Single-residue changes in a nanobody designed against a helix-turn-helix domain protein

Target, a helix-turn-helix domain protein from Nitrobacteraceae (possibly one domain of it): MLNPLGKALRKLRIDRGWLLKDMAQGIGVATSFLSGIETGRKAVPAGFVEKIAVWAHLDRGELEELLKAAAKSQREFKITVRSDFSDGDREAAALLARFGELPREKRDSLHLLLKKTFE

Starting nanobody (VHH): QVQLVESGGGLVQPGGSLRLSCAASGSISSFNSMGWYRQAPGEQRESVASMNSKGKTNYADSVKGRFTISRDNAKNTVALQMNSLKPEDTAVYYCHARKRVGDDSYQYWGQGTQVTVSS

The predicted pose of the binder on its target:
């Protein structure tokens, strides 16, 4: 099943007449790696969408659409514990990693709080 | 059998203009994309400009604002208007078309036409 990035890349390929292997070859990756990204079996690497944009000569609007699709296709987000983190900071990171265990009402409340905190 | 025939190449001074034309033996509306590639001596062939079946255009960064791809469905032609030519644009220019049929992709190439930009 294709994730949002996979659907967007397939549409781009159809519009340009490319096969999956043409795109993989053009950006210098194995076909299985590209397929894995598009199905969510592999994480989207940093700079991946930009590499496609250069190869395919995407304009700004096309690039922005792929970046949105890539954001929706990420399955994991990492919080790196830095050496200057307090015990409280590390505990907060560990609790946030459990976000998906929260009931919907609490997820919504936490989401609102986080959005306000980063304003 | 699809045949693509380029015309309009030649010698021009820097800052000059040329118009390349590509006549197709089959209906150009049947291609997923048509466009132009170029190859300078000792370099890899590179995409310059393309147009998909819906008229969406894409350009290499090096030619944006100077080159314009267009098509004429009645004459069954695709053209490349090249303005503000630079010595770096010197290359053999190839008409290219791509057609996707199911899980296959077919490419068609013209014979190439020389463009030389020299004082």
């Amino acid at each position: 099943m294709l994730n949002p990035l996979g659907k967007a890349l397939r549409k781009l390929r159809i519009d340009r007449g490319w096969l999956l292997k043409d795109m993989a070859q053009g950006i210098g990756v194995a076909t299985s790696f590209l397929s894995g990204i598009e199905t969510g079996r592999k994480a989207v690497p940093a700079g991946f969408v930009e590499k496609i944009a250069v190869w395919a000569h995407l304009d700004r609007g096309e690039l922005e659409e792929l970046l949105k699709a890539a954001a929706k296709s990420q399955r994991e987000f990492k919080i790196t514990v830095r050496s200057d983190f307090s015990d409280g900071d590390r505990e907060a990171a560990a609790l946030l990693a459990r976000f998906g265990e929260l009931p919907r009402e609490k997820r919504d409340s936490l989401h609102l709080l986080l959005k306000k905190t980063f304003e | 059998q699809v045949q693509l025939v380029e015309s309009g190449g030649g010698l021009v001074q820097p800052g000059g203009s040329l118009r390349l034309s590509c006549a197709a033996s089959g209906s150009i509306s049947s291609f997923n994309s048509m466009g132009w590639y170029r190859q300078a001596p000792g370099e890899q062939r590179e995409s310059v400009a393309s147009m998909n079946s819906k008229g969406k255009t894409n350009y290499a960064d090096s030619v944006k604002g100077r080159f314009t791809i267009s098509r004429d469905n009645a004459k069954n032609t695709v053209a490349l208007q090249m303005n503000s030519l630079k010595p770096e644009d010197t290359a053999v220019y190839y008409c290219h078309a791509r057609k996707r049929v199911g899980d296959d992709s077919y490419q068609y190439w013209g014979q190439g036409t020389q463009v030389t930009v020299s004082s």

The site comprised target Arg13 to Asp22, including the Gly17-Trp18-Leu19 loop, and a second stretch from Ala56 to Glu62. Binder CDR3 met the loop through Arg98, Arg100 and Ser105, while Asn32 and Ser33 of CDR1 hydrogen-bonded to the target backbone just before it. Binder Lys56 and Asn58 of CDR2, with framework Ser47 and Ala60, engaged the second stretch.

All structures and binding effects described here were computed, not measured. Numbering is sequential along each chain rather than by an antibody scheme. Each mutant was compared with the parent sequence, meaning the best design up to that point.

The R98W mutant ranked far lower than the starting nanobody. Binder Arg98 had rested against target Gly17 and Trp18 and formed a salt bridge with Asp22. Tryptophan offers a broad surface but no charge to pair with aspartate, and the mutant could not be placed reliably on the target.

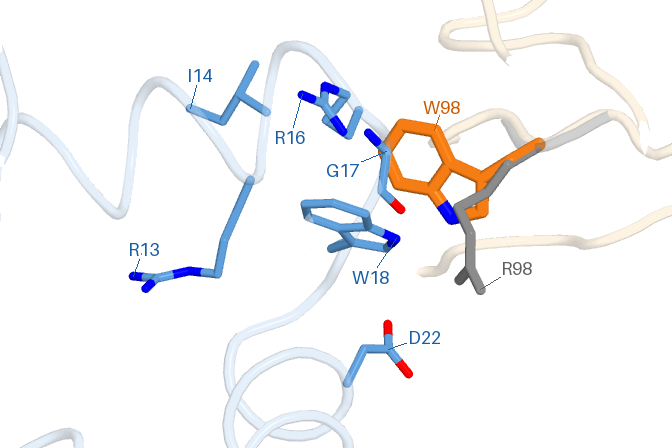
R98W laid onto the parent pose, with the old side chain in gray, the new one in orange and target residues, including Gly17, Trp18 and Asp22, in blue. Only one of the repeated predictions is pictured each time, with dashes for its possible hydrogen bonds; the text follows the consensus of the predictions, so the two can differ.

With R98N, predicted affinity fell sharply, and again no dependable pose emerged. Asparagine can donate hydrogen bonds, but it is short and neutral, which suggested that polarity alone could not replace the pairing of arginine with target Asp22.

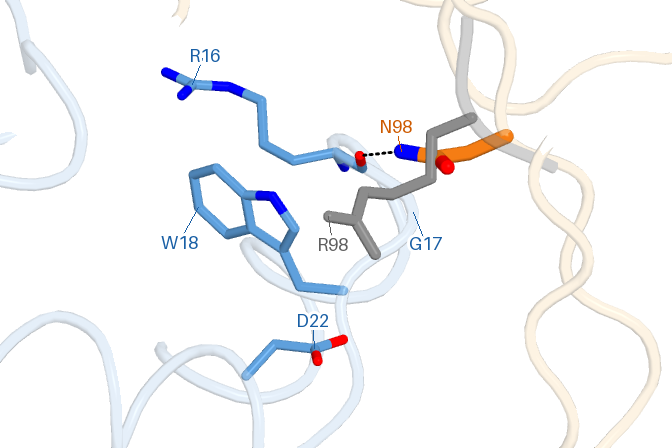
R98N with target Arg16, Gly17, Trp18 and Asp22.

Y59D, in CDR2, was inferior by the score. Binder Tyr59 only grazed target His57, and aspartate did the same, so the contacts did not explain the decline.

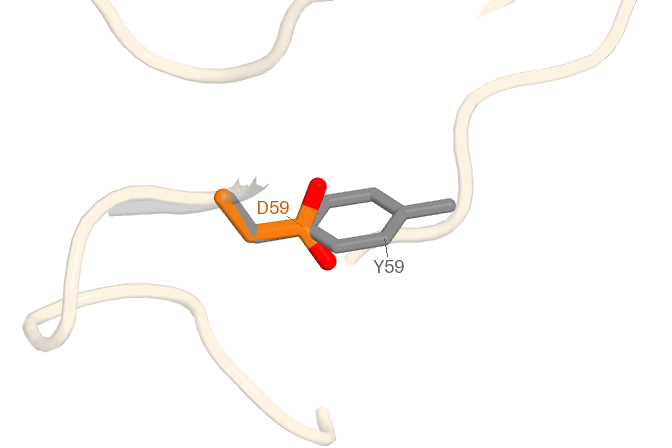
Y59D, with no target residue near enough to be drawn.

Y59W weakened the modelled interaction. Tryptophan kept the marginal contact with target His57, but the neighbouring binder Ala60 no longer lay against that histidine. The larger ring may have disturbed the local fit.

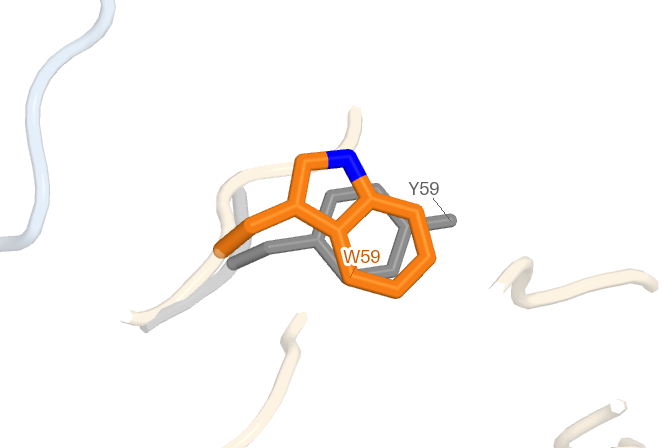
Y59W, with no target residue within drawing range.

S33T, in CDR1, raised predicted affinity and was carried forward into the parent sequence. Binder Ser33 had both touched target Arg16 and hydrogen-bonded to its backbone; threonine kept the packing without the hydrogen bond. Its extra methyl group may have fitted Arg16 more snugly or steadied CDR1 enough to outweigh that loss.

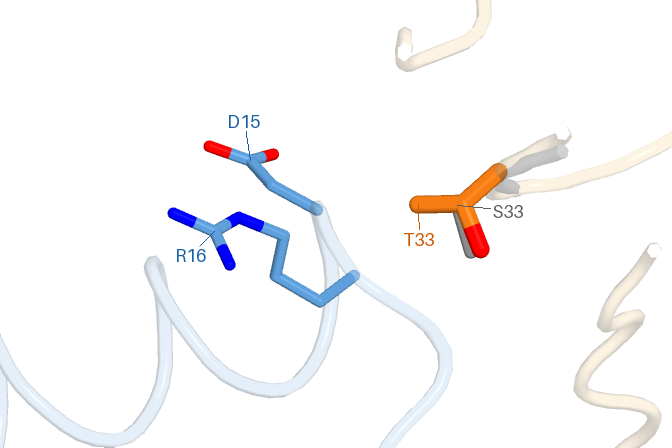
S33T beside target Asp15 and Arg16.

Y59E ranked about level with the new parent sequence. Glutamate, like tyrosine, scarcely reached target His57. Elsewhere, binder Asn32 came into contact with target Arg16, with no net benefit.

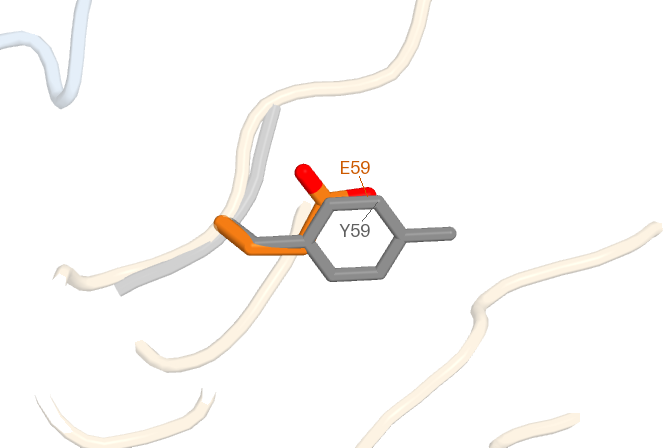
Y59E, with no target residue close enough to appear.

For R98F, predicted affinity was much lower. The phenyl ring lay against target Ile14 and Gly17, giving up the Trp18 contact and the Asp22 salt bridge, and the nanobody shifted. Binder Asn32 exchanged its hydrogen bond to the Ile14 backbone for packing on that residue and lost contact with Gly17. Binder Thr33 left Arg16 and hydrogen-bonded to the backbones of target Ile14 and Asp15. These new contacts apparently could not make up for the arrangement that arginine had supported.

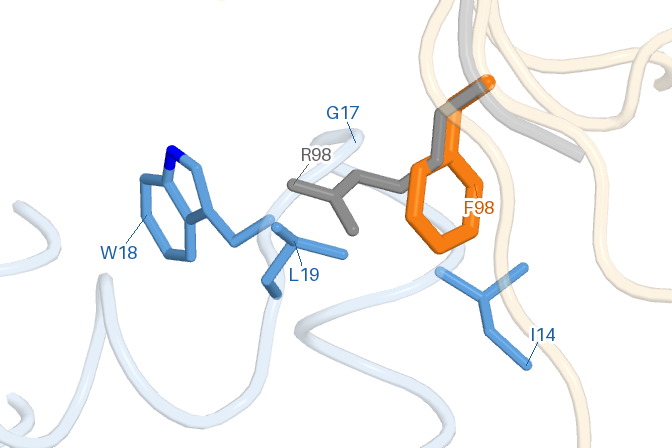
R98F, with the old binder laid onto the new pose near target Ile14, Gly17, Trp18 and Leu19.

The modelled interaction became far weaker with R100S. In CDR3, binder Arg100 had extended along target Gly17 and Leu19 and hydrogen-bonded to the Trp18 backbone. The mutant had no reliable pose, probably because serine is too short to span the loop in this way.

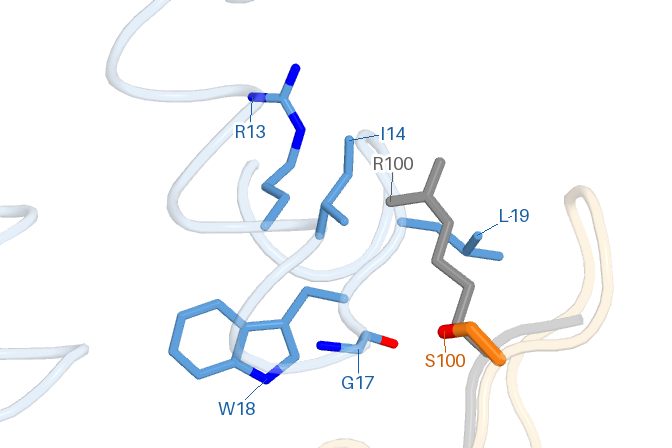
R100S laid onto the parent pose near target Gly17, Trp18 and Leu19.

D104T ranked higher and joined S33T in the parent sequence. Both aspartate and threonine at this CDR3 position merely brushed target Leu19, although binder Asn32 gained a contact with target Arg16. That contact had also appeared with Y59E without an overall gain, so the source of the improvement remained uncertain.

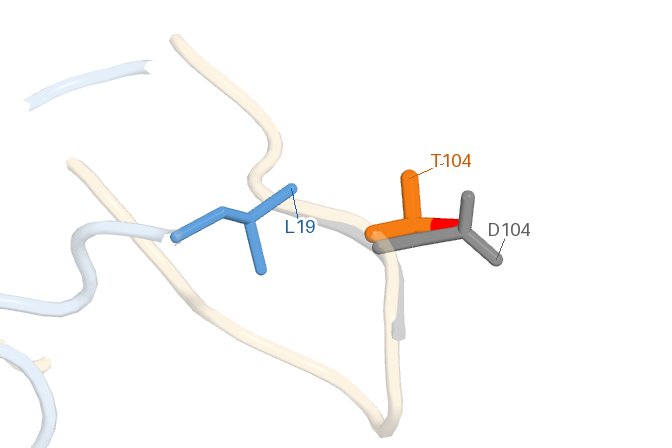
D104T beside target Leu19.

D103E left predicted affinity essentially unchanged. The change preserved the negative charge and lengthened the side chain by a methylene group, but this CDR3 residue stayed at the fringe of target Leu19.

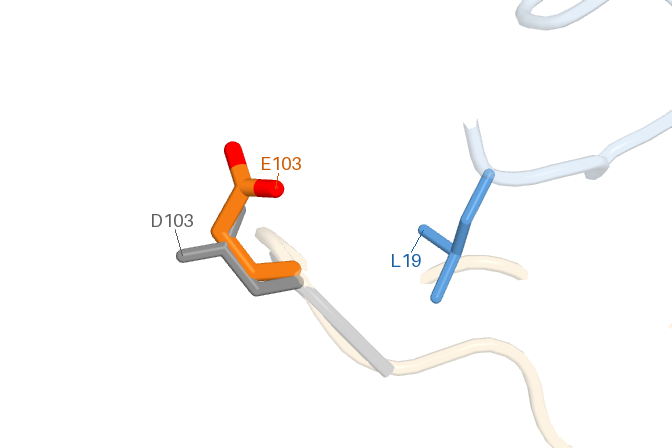
D103E beside target Leu19.

S105R was far inferior by the score. Binder Ser105 had hydrogen-bonded to the backbone of target Gly17 while sitting against Leu19, whereas the arginine mutant yielded no trustworthy pose. A position so close to the target backbone plausibly lacked room for a long, charged side chain.

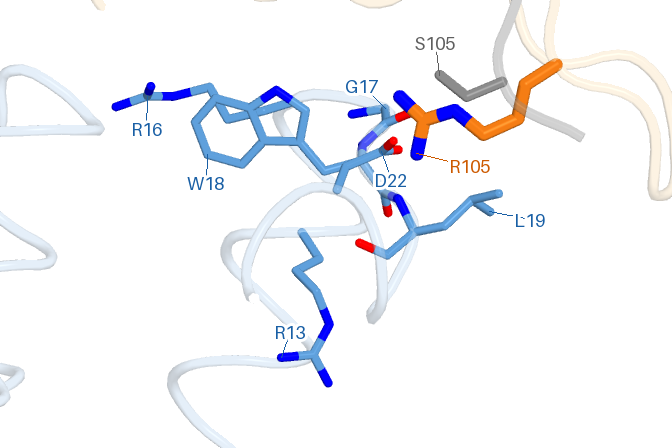
S105R laid onto the parent pose near target Gly17, Trp18, Leu19 and Asp22.

Predicted affinity fell steeply with S105K, and the binding geometry was again uncertain. Lysine is slimmer than arginine but also long and positive. The result supported the inference that the fit against target Gly17 and Leu19 called for a small residue, even with the acidic Asp22 nearby.

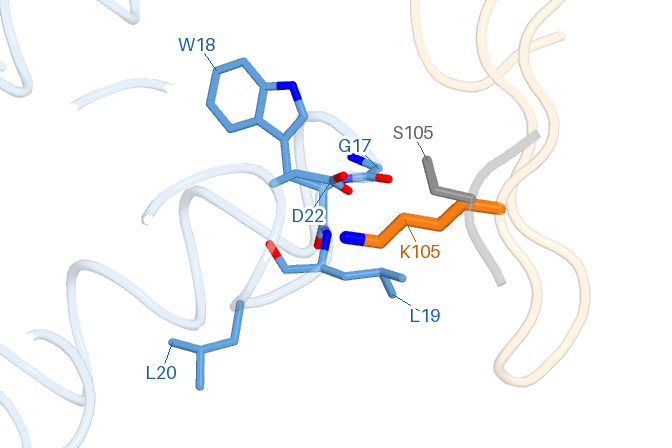
S105K laid onto the parent pose near target Gly17, Leu19, Leu20 and Asp22.

K56R ranked about the same as the parent sequence. By this stage binder Lys56 formed salt bridges with target Asp59 and Glu62 and leaned on the latter. Arginine reproduced these contacts, suggesting that either long, positive side chain suited this acidic patch.

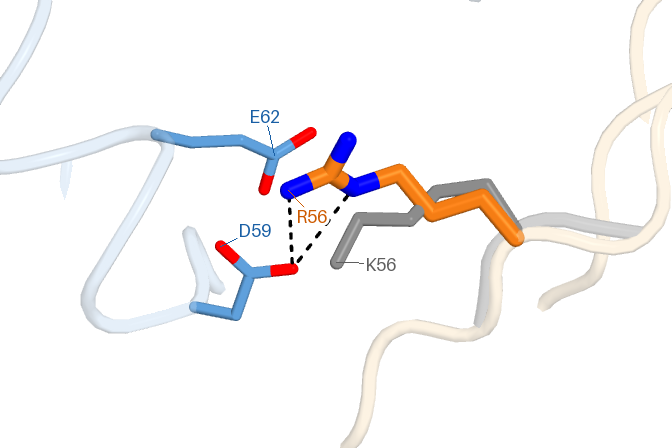
K56R with target Asp59 and Glu62.

With Y59S, the modelled interaction held steady. Serine retained the faint contact with target His57, so the aromatic ring appeared dispensable in this parent sequence.

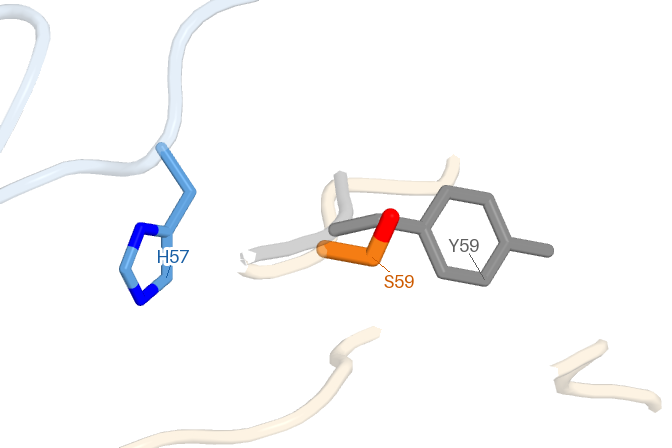
Y59S beside target His57.

R98P ranked far lower and could not be positioned with confidence. Proline lacks the charge and reach with which arginine engaged target Gly17, Trp18 and Asp22, and its constrained backbone may also have distorted the base of CDR3.

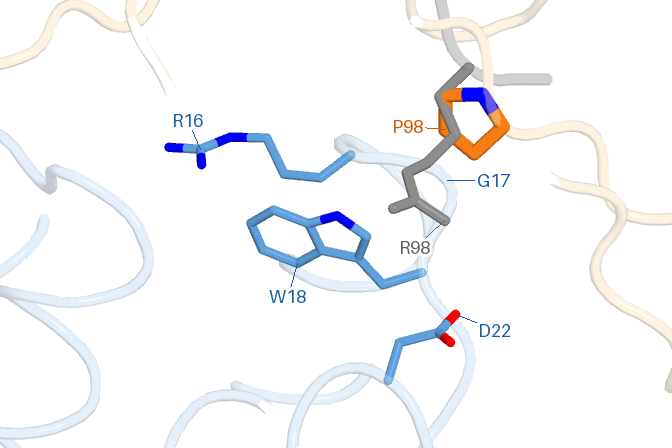
R98P with target Arg16, Gly17, Trp18 and Asp22.

D103L was comparable to the parent sequence by the score. Although leucine could in principle make a hydrophobic contact with target Leu19, it only skimmed that residue, as aspartate had.

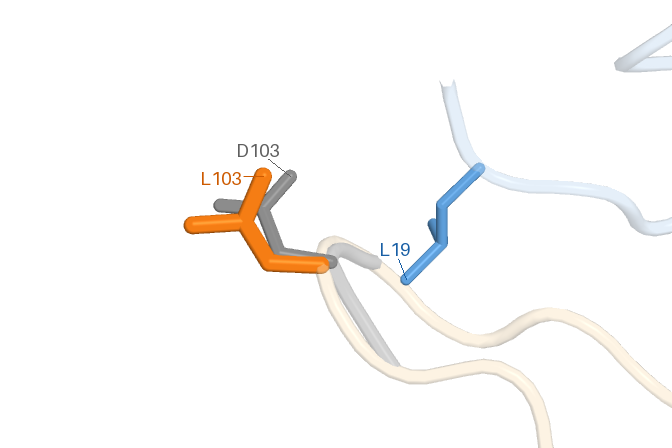
D103L beside target Leu19.

T104S made no appreciable difference to predicted affinity, and the parent sequence kept threonine. Contact with target Leu19 remained minimal. The methyl group thus seemed unnecessary, and the earlier gain at this position may have come from replacing aspartate with a small, neutral side chain.

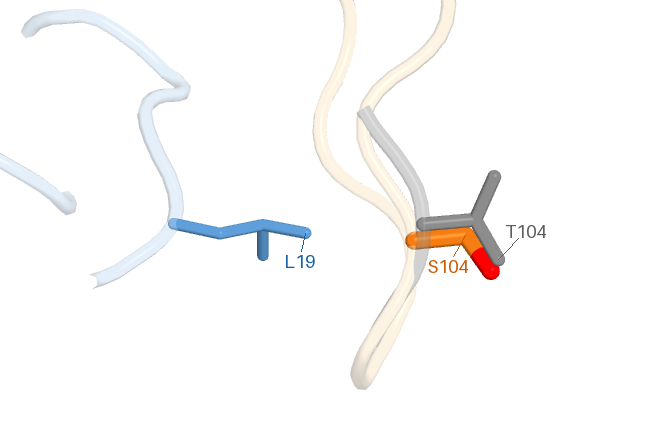
T104S beside target Leu19.

The best design overall was S33T+D104T. It ranked far higher than the starting nanobody, and its interface was predicted with moderate confidence.

Final nanobody: QVQLVESGGGLVQPGGSLRLSCAASGSISSFNTMGWYRQAPGEQRESVASMNSKGKTNYADSVKGRFTISRDNAKNTVALQMNSLKPEDTAVYYCHARKRVGDTSYQYWGQGTQVTVSS

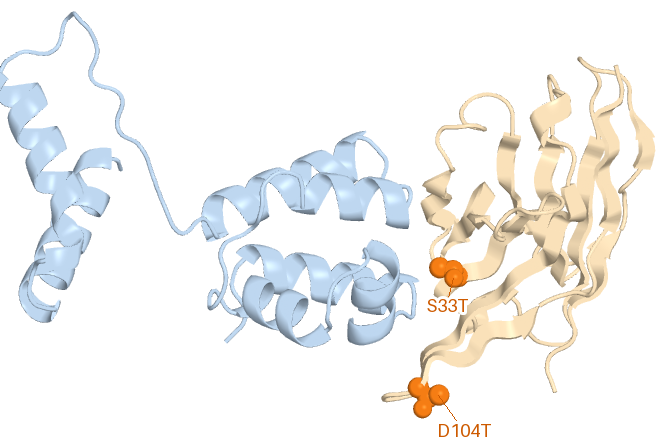
The whole final complex, with the target in pale blue, the binder in pale orange and the changed side chains, Thr33 and Thr104, as orange spheres.

The predictions favored, above all, a CDR3 matched to the target's Gly17-Trp18-Leu19 loop. This meant arginine at binder position 98 to pair with target Asp22, arginine at 100 to lie along the loop and bond to its backbone, and a small hydrogen-bonding serine at 105. Threonine was preferred to serine at binder position 33, against target Arg16, and a small neutral residue to aspartate at 104. Either lysine or arginine served at binder position 56, opposite target Asp59 and Glu62. The interface also included binder Asn32 on the target Ile14 backbone, binder Asn58 among target Arg16, His57 and Glu62, and binder Ser47 and Ala60 at His57, but alternatives at these positions were not tested.

The changes most disfavored by the predictions were aromatic residues, asparagine or proline at binder position 98, shortening Arg100 to serine, and long basic side chains at 105. The peripheral positions 59 and 103 offered no gain: glutamate and leucine were tolerated at 103, while at 59 aspartate and tryptophan ranked lower, and glutamate and serine, tried in later parent sequences, made little difference.